# A minibinder for a Thermoproteaceae histidine kinase

The target was a histidine kinase from Thermoproteaceae, possibly a single domain of it: MVAPAGGLKAGDLVRRPPVTITPQATLLEAVDRLVEHNIGALVVVRPEEPDAALAVISERDVVKALNMRMALSSPVEAFMSPGVISVEASEPVSRAAELMWRYNIRHLVVTKGGRLYGVISIRDLLRPESLKSLCRSQ

The starting binder was: PTLMQRLADALDMLEAADLDGAERMLRSVQRSIRAAAPSEEVYQANIRLELVFEFLPFRRREKARRARLGLPN

A model of the two together, with the target as the first chain:
């Protein structure tokens, strides 16, 4: 029997379900959810398609919206950046690192079979097991 | 040694609490990357360099915290 090649996968870094928000939710609701869950990013999903990420809303996106003087009642869809950069859970952590570098992003959607599975951040890549996988690949 | 081996060595230094040694090695790798012609090896090394550099201040804060609590490095 041949054991699968070692190495940490992007899905292995996911430790909690993604925290989501709808496009119709308000800027204030986005702030509340980021604070409540002590996280840096939310995944925008439609209620009828909760497994399909539309966008990521980061703390940076919230700060930009506030800087632009957007009302706290403004819907998320008014300030979200359309499009999602994602990695399949089965891909190596090196692929996650590469995508974050290439697109200058600090949060990455993880999919499993094309469905929303989680979100990982730069902090997840800094965990010792991830750094070892990145720097000591055979 | 390859850029990747030097980065792995720097990570070993960070984990061993030789934070100044690790920083010196990371800056040496950075200089090598800046001097090198573009290549896949250099591109991949630069990604890892940035992450290990981000790990350094976390490790410095953790070492300082452990010292305040009387814990090993």
């Amino acid at each position: 029997m041949v054991a699968p090649a070692g190495g940490l996968k992007a899905g292995d870094l996911v430790r909690r379900p993604p925290v989501t928000i709808t496009p119709q939710a308000t800027l204030l609701e986005a702030v509340d959810r980021l604070v409540e869950h002590n996280i840096g990013a939310l995944v925008v999903v439609r209620p009828e398609e909760p497994d399909a990420a539309l966008a990521v809303i980061s703390e940076r996106d919230v700060v930009k919206a506030l800087n632009m003087r957007m009302a706290l009642s403004s819907p998320v869809e008014a300030f979200m950046s359309p499009g999602v950069i994602s990695v399949e859970a089965s891909e190596p952590v090196s692929r996650a690192a590469e995508l974050m570098w290439r697109y200058n992003i600090r949060h990455l959607v993880v999919t499993k079979g094309g469905r929303l599975y989680g979100v990982i951040s730069i902090r997840d890549l800094l965990r010792p097991e991830s750094l070892k996988s990145l720097c000591r690949s055979q | 040694p390859t850029l990747m081996q030097r980065l792995a060595d720097a990570l070993d230094m960070l984990e061993a609490a030789d934070l100044d040694g690790a920083e010196r090695m990371l800056r040496s790798v950075q200089r090598s990357i800046r001097a090198a012609a573009p290549s896949e090896e250099v591109y991949q090394a630069n990604i890892r360099l940035e992450l290990v550099f981000e790990f350094l201040p976390f490790r410095r804060r953790e070492k300082a915290r452990r010292a305040r609590l009387g814990l090993p490095n």

Every structure and binding outcome here came from a model, and none was measured.

## Helix 3 and the surface around target Trp101

Our first design made the replacement Leu51Arg in the starting binder, our initial reference. Leu51, on helix 3, lay against target Ile122, Leu125 and Leu126. The replacement badly hurt predicted binding. The model could not place the binder reliably, probably because a charge had entered a hydrophobic patch.

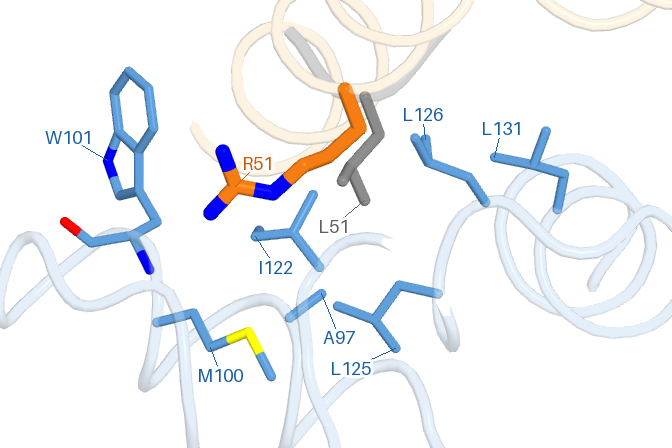
Leu51Arg laid onto the earlier pose, with the old side chain gray, the new one orange, and target residues, including Ile122, Leu125 and Leu126, blue. The close-ups each come from a single predicted structure, whose polar contacts are dashed; the text counts only contacts that most of the models share.

Next came Glu54Ser. The glutamate formed a salt bridge with target Arg106 and touched Leu126. Against the reference, computed binding was judged far worse. No dependable complex emerged; serine was presumably too short for either partner, and it had no charge to offer.

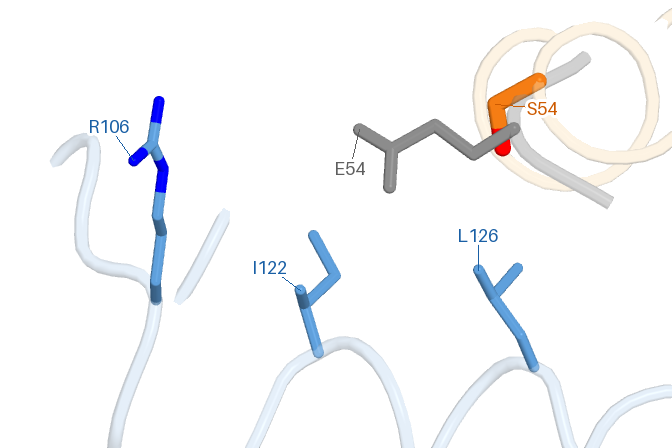
Glu54Ser beside target Arg106, Ile122 and Leu126.

Glu50Asn changed a residue resting on target Trp101. It yielded a tighter predicted binder and became the reference. Asparagine kept the same contact, so contacts alone did not explain the gain. Perhaps a neutral amide suited the aromatic ring better than a negative charge.

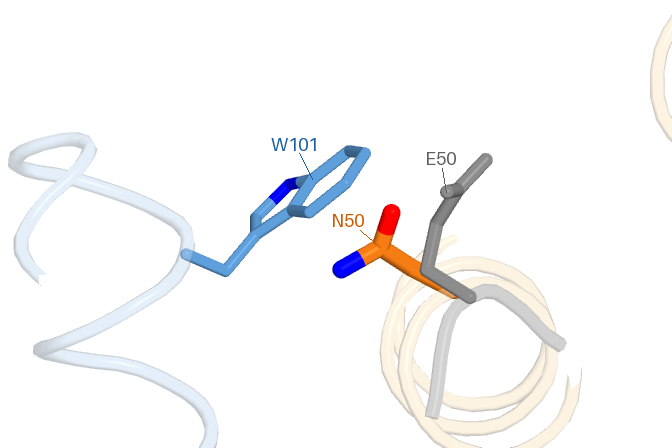
Glu50Asn beside target Trp101.

With Asn50 in place, what happened with Phe55Trp, where the phenylalanine met target Leu126 and Leu131? Predicted binding weakened sharply. The binder's position became uncertain, suggesting that the larger ring did not fit against those leucines.

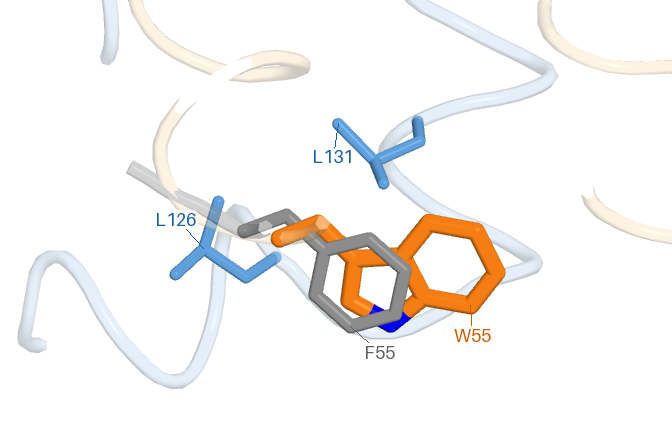
Phe55Trp with target Leu126 and Leu131.

Tyr43Arg replaced a ring that leaned on target Glu98 and Trp101. It hurt modelled binding severely and left no trustworthy arrangement. Arginine could in principle have paired with Glu98, but the aromatic packing apparently mattered more.

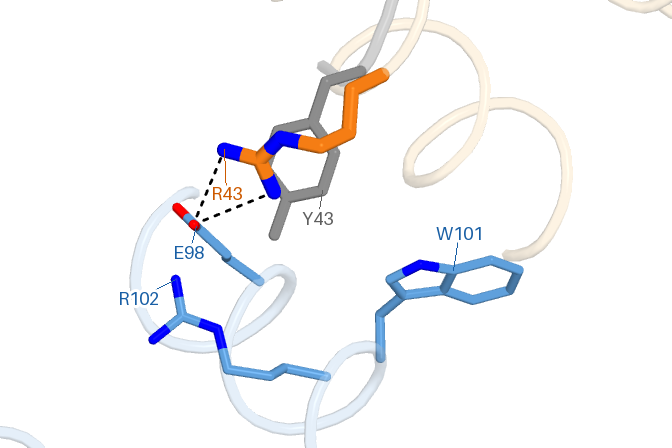
Tyr43Arg with target Glu98, Trp101 and Arg102.

One position along, Gln44Arg altered a side chain that only grazed target Glu98. Its predicted binding was judged far worse than the reference's. The model found no convincing placement, a cost that the faint original contact did not explain.

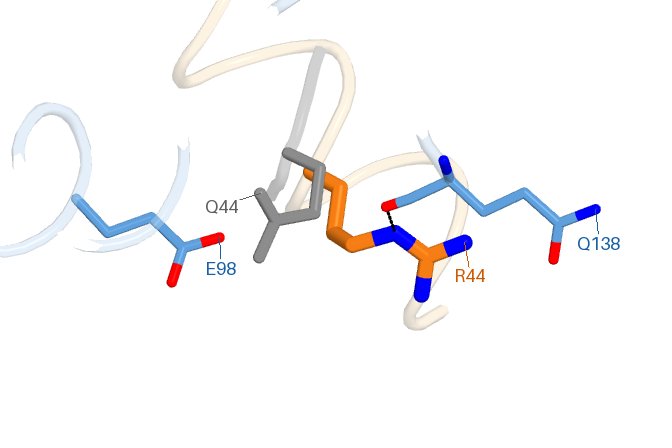
Gln44Arg near target Glu98 and Gln138.

Asn50Met brought us back to the amide on target Trp101. It yielded a much looser predicted binder. Methionine touched both Trp101 and Ile122, binder Leu51 also reached Ile122, and binder Leu11 met target Arg136. Binder Glu15 switched its salt bridge from target Lys132 to Arg136. The added contacts gave no clear account of the loss, though position 50 may have preferred a polar group.

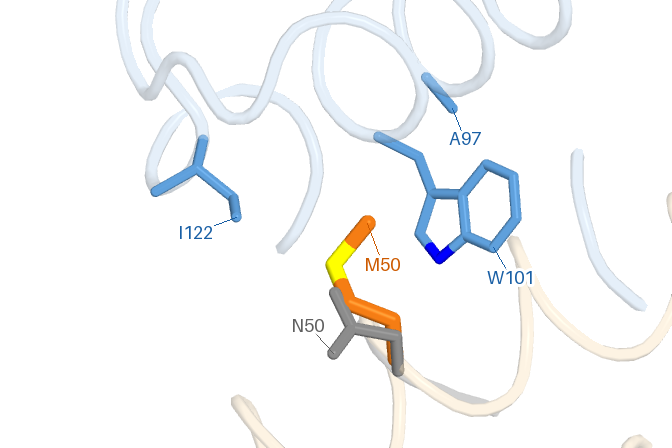
Asn50Met with target Ala97, Trp101 and Ile122.

## Helix 1 and the target's C-terminal stretch

On helix 1, Glu15Leu replaced the glutamate that formed a salt bridge with target Lys132. Once it was introduced, predicted binding improved, and the reference now carried Leu15 with Asn50. Leucine lay against target Pro128 and Lys132, while binder Leu11 gained target Cys135. Exposed salt bridges compete with water, so covering the proline and the lysine's hydrocarbon stem was plausibly worth more.

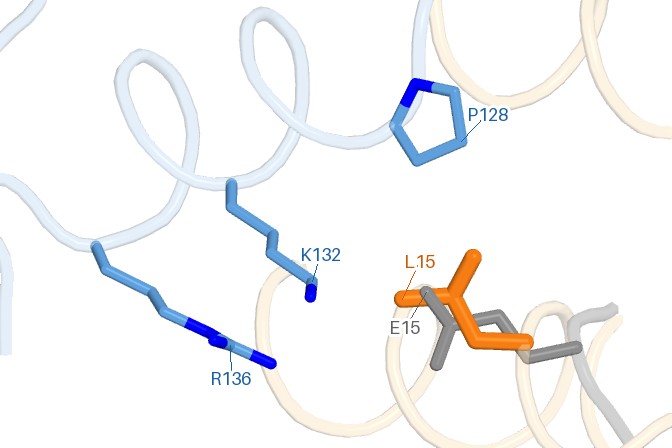
Glu15Leu with target Pro128, Lys132 and Arg136.

Ala8Met lengthened a small side chain that sat against target Cys135. It hurt computed binding greatly, and the complex could not be modelled with confidence. Helix 1 probably passed too close to the target here to accommodate methionine.

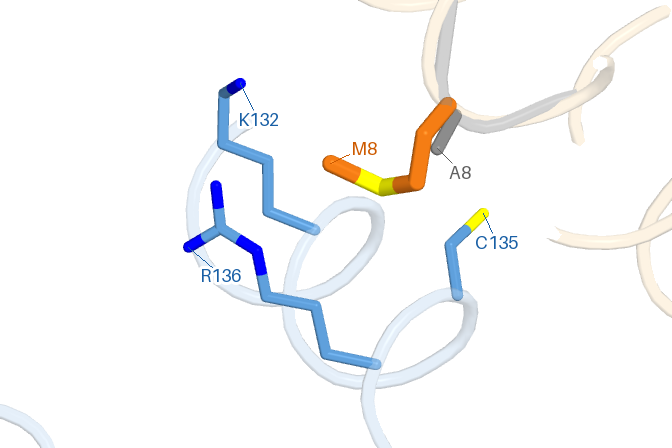
Ala8Met with target Lys132, Cys135 and Arg136.

## The face shared by helices 1 and 3

Ile47Thr changed the helix 3 residue nestled against target Ala97, Glu98 and Trp101. Its predicted binding was judged far worse, with no reliable docking. Threonine kept the branched shape but was smaller and polar, which likely spoiled a close hydrophobic fit.

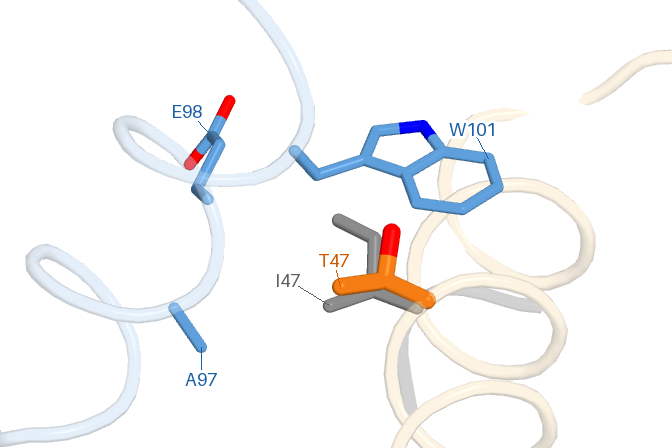
Ile47Thr laid onto the earlier pose, with target Ala97, Glu98 and Trp101.

Back on helix 1, Leu11Glu replaced a leucine touching target Leu131, Lys132 and Cys135. It yielded a far looser predicted binder whose placement was unclear. Even with a lysine nearby, burying a carboxylate probably cost too much.

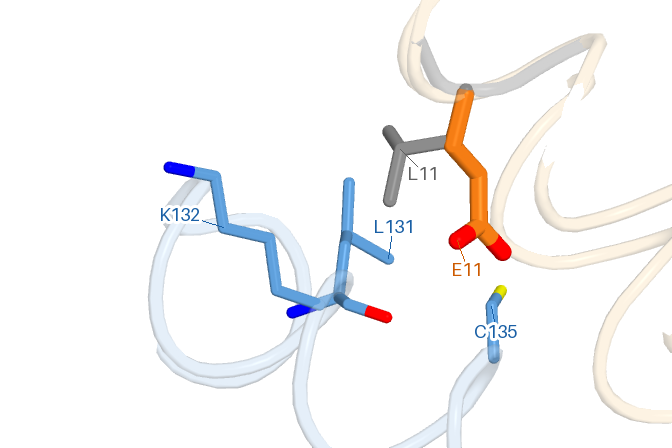
Leu11Glu laid onto the earlier pose, with target Leu131, Lys132 and Cys135.

And Arg48Val? This helix 3 arginine lay along target Leu134 and hydrogen-bonded to its backbone. With valine, modelled binding weakened greatly. The short side chain only brushed Leu134 and Cys135, and binder Asp12 lost its salt bridge to target Arg136. Arginine's reach and hydrogen bond both seemed to matter.

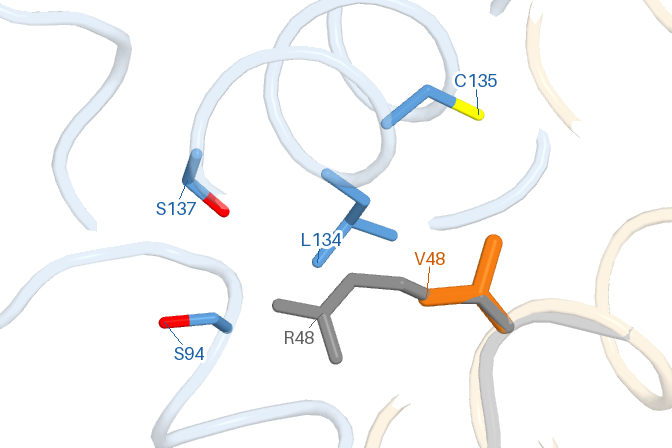
Arg48Val with target Ser94, Leu134, Cys135 and Ser137.

Ile47Trp put a large ring where isoleucine met target Ala97, Glu98 and Trp101. It hurt predicted binding badly. Tryptophan kept those partners and added Ser94, and binder Phe55 reached target Ile122 and Leu125. However, binder Tyr43 traded packing on Glu98 for a hydrogen bond, while binder Ala8 and Leu11 lost target Cys135 and Lys132, respectively. The bulk may have shifted the whole binder.

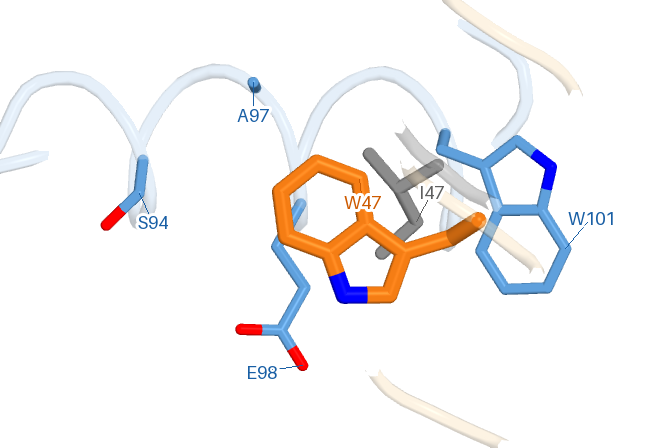
Ile47Trp with target Ser94, Ala97, Glu98 and Trp101.

Ile47Tyr offered a different ring to the same isoleucine's partners, target Ala97, Glu98 and Trp101. Its computed binding was judged far worse, and no credible complex appeared. Taken together, the replacements here suggested a site fitted to a medium-sized aliphatic side chain.

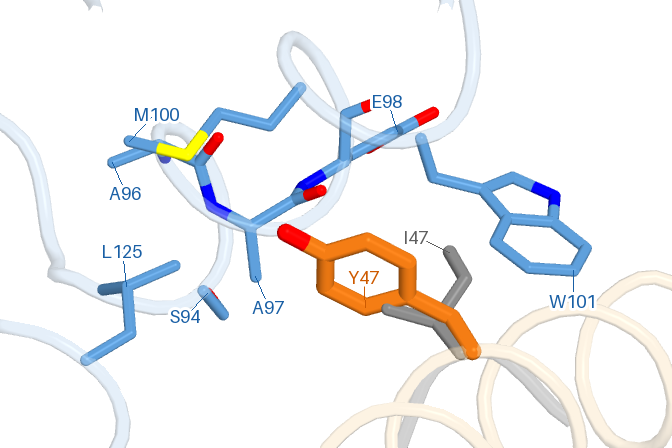
Ile47Tyr laid onto the earlier pose, with target residues including Ala97, Glu98 and Trp101.

Leu11Asn placed a neutral amide where leucine contacted target Leu131, Lys132 and Cys135. It yielded a much looser predicted binder with no settled position. Charge was therefore unlikely to have been glutamate's only problem; the site seemed to need leucine's nonpolar surface.

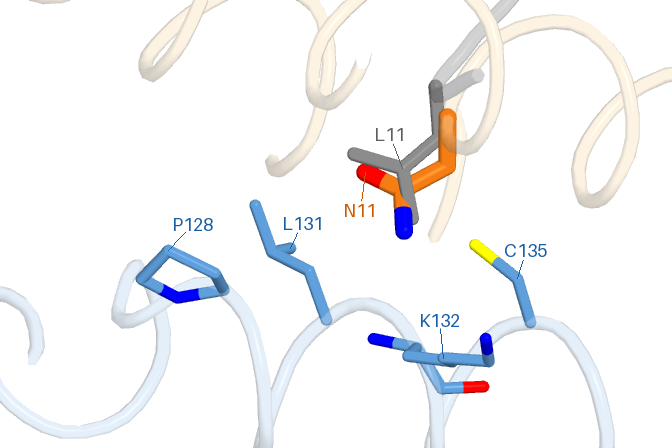
Leu11Asn with target Pro128, Leu131, Lys132 and Cys135.

Val52Leu extended a helix 3 residue that scarcely reached target Leu131 and Cys135. When it was introduced, predicted binding improved greatly, and Leu52 joined Leu15 and Asn50 in the reference. Leucine now pressed against both partners, probably filling a gap. Binder Arg48 gained target Cys135 and binder Phe55 regained target Leu126, although binder Ala8 lost Cys135.

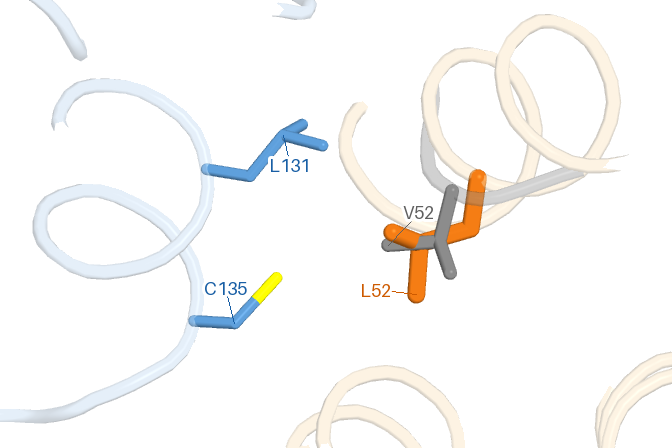
Val52Leu with target Leu131 and Cys135.

Leu11Tyr then swapped the leucine on target Leu131, Lys132 and Cys135 for an aromatic residue. It hurt modelled binding severely. Tyrosine kept those contacts and added Arg136; binder Tyr43 hydrogen-bonded to target Arg102, and binder Leu51 and Glu54 touched target Ile122. But binder Arg48 lost its packing against target Leu134, as did binder Leu52 against Leu131. The ring may have pried apart more valuable contacts than it made.

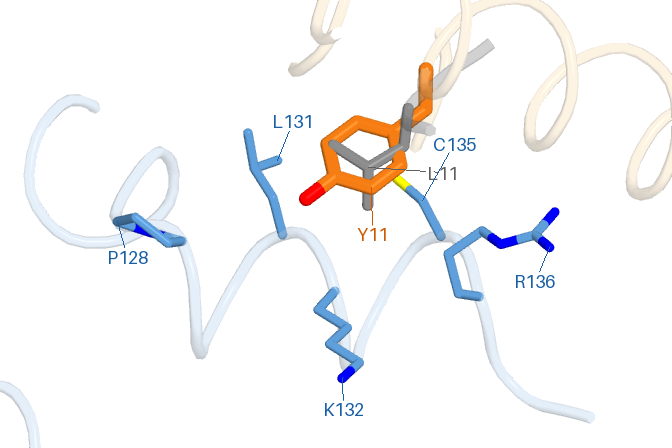
Leu11Tyr with target residues including Leu131, Lys132, Cys135 and Arg136.

Asn50Gln lengthened the amide side chain beside target Trp101. Its predicted binding was judged equivalent, so the reference kept Asn50. Glutamine made the same contact, consistent with a preference for neutral polar groups.

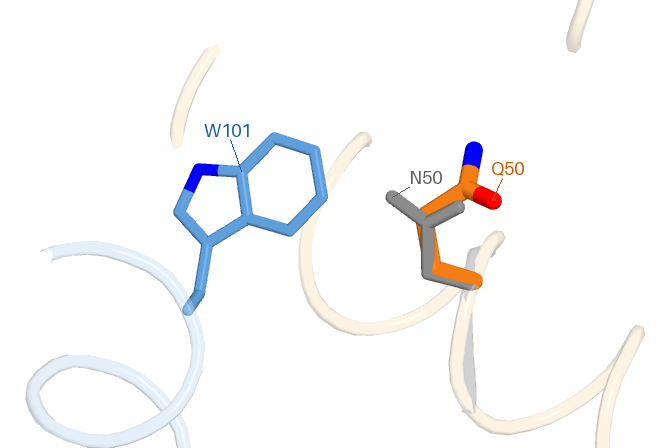
Asn50Gln beside target Trp101.

## The whole interface

The best design carried Glu15Leu, Glu50Asn and Val52Leu, and was predicted to bind far better than the start, in a confidently modelled complex.

Its sequence was: PTLMQRLADALDMLLAADLDGAERMLRSVQRSIRAAAPSEEVYQANIRLNLLFEFLPFRRREKARRARLGLPN

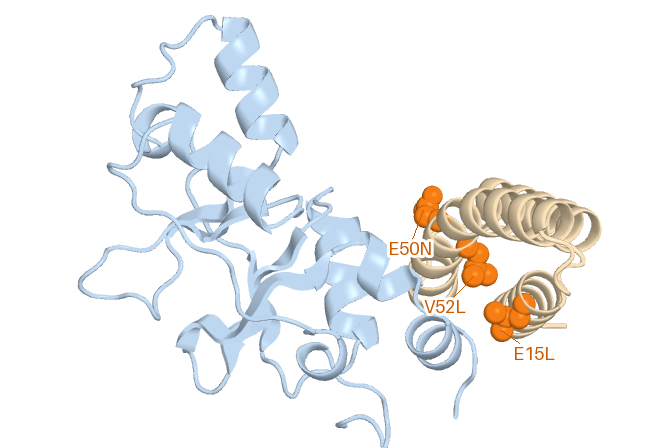
The final complex, with the target pale blue, the binder pale orange, and the side chains changed by Glu15Leu, Glu50Asn and Val52Leu as orange spheres.

So what did this target want? The predictions favored closely fitted hydrophobic side chains along the stretch from target Leu125 to Cys135: leucines at binder positions 11, 15, 51 and 52, and phenylalanine at 55. Around target Trp101, they favored the binder's aromatic Tyr43, aliphatic Ile47 and a neutral amide at 50, with the untested Asn46 also touching the ring.

They also favored keeping two long polar side chains, binder Glu54 paired with target Arg106 and binder Arg48 bonded to the backbone of target Leu134. Binder Asp12 bridged to target Arg136 but was never varied.

The predictions went against smaller polar residues at binder position 47, polar or charged ones at 11, arginine at 43, 44 or 51, methionine at 8 or 50, and bulkier aromatic residues at 11, 47 or 55. Extra contacts alone were a poor guide. The largest predicted gain came from adding a single carbon where a side chain had fallen just short of the target.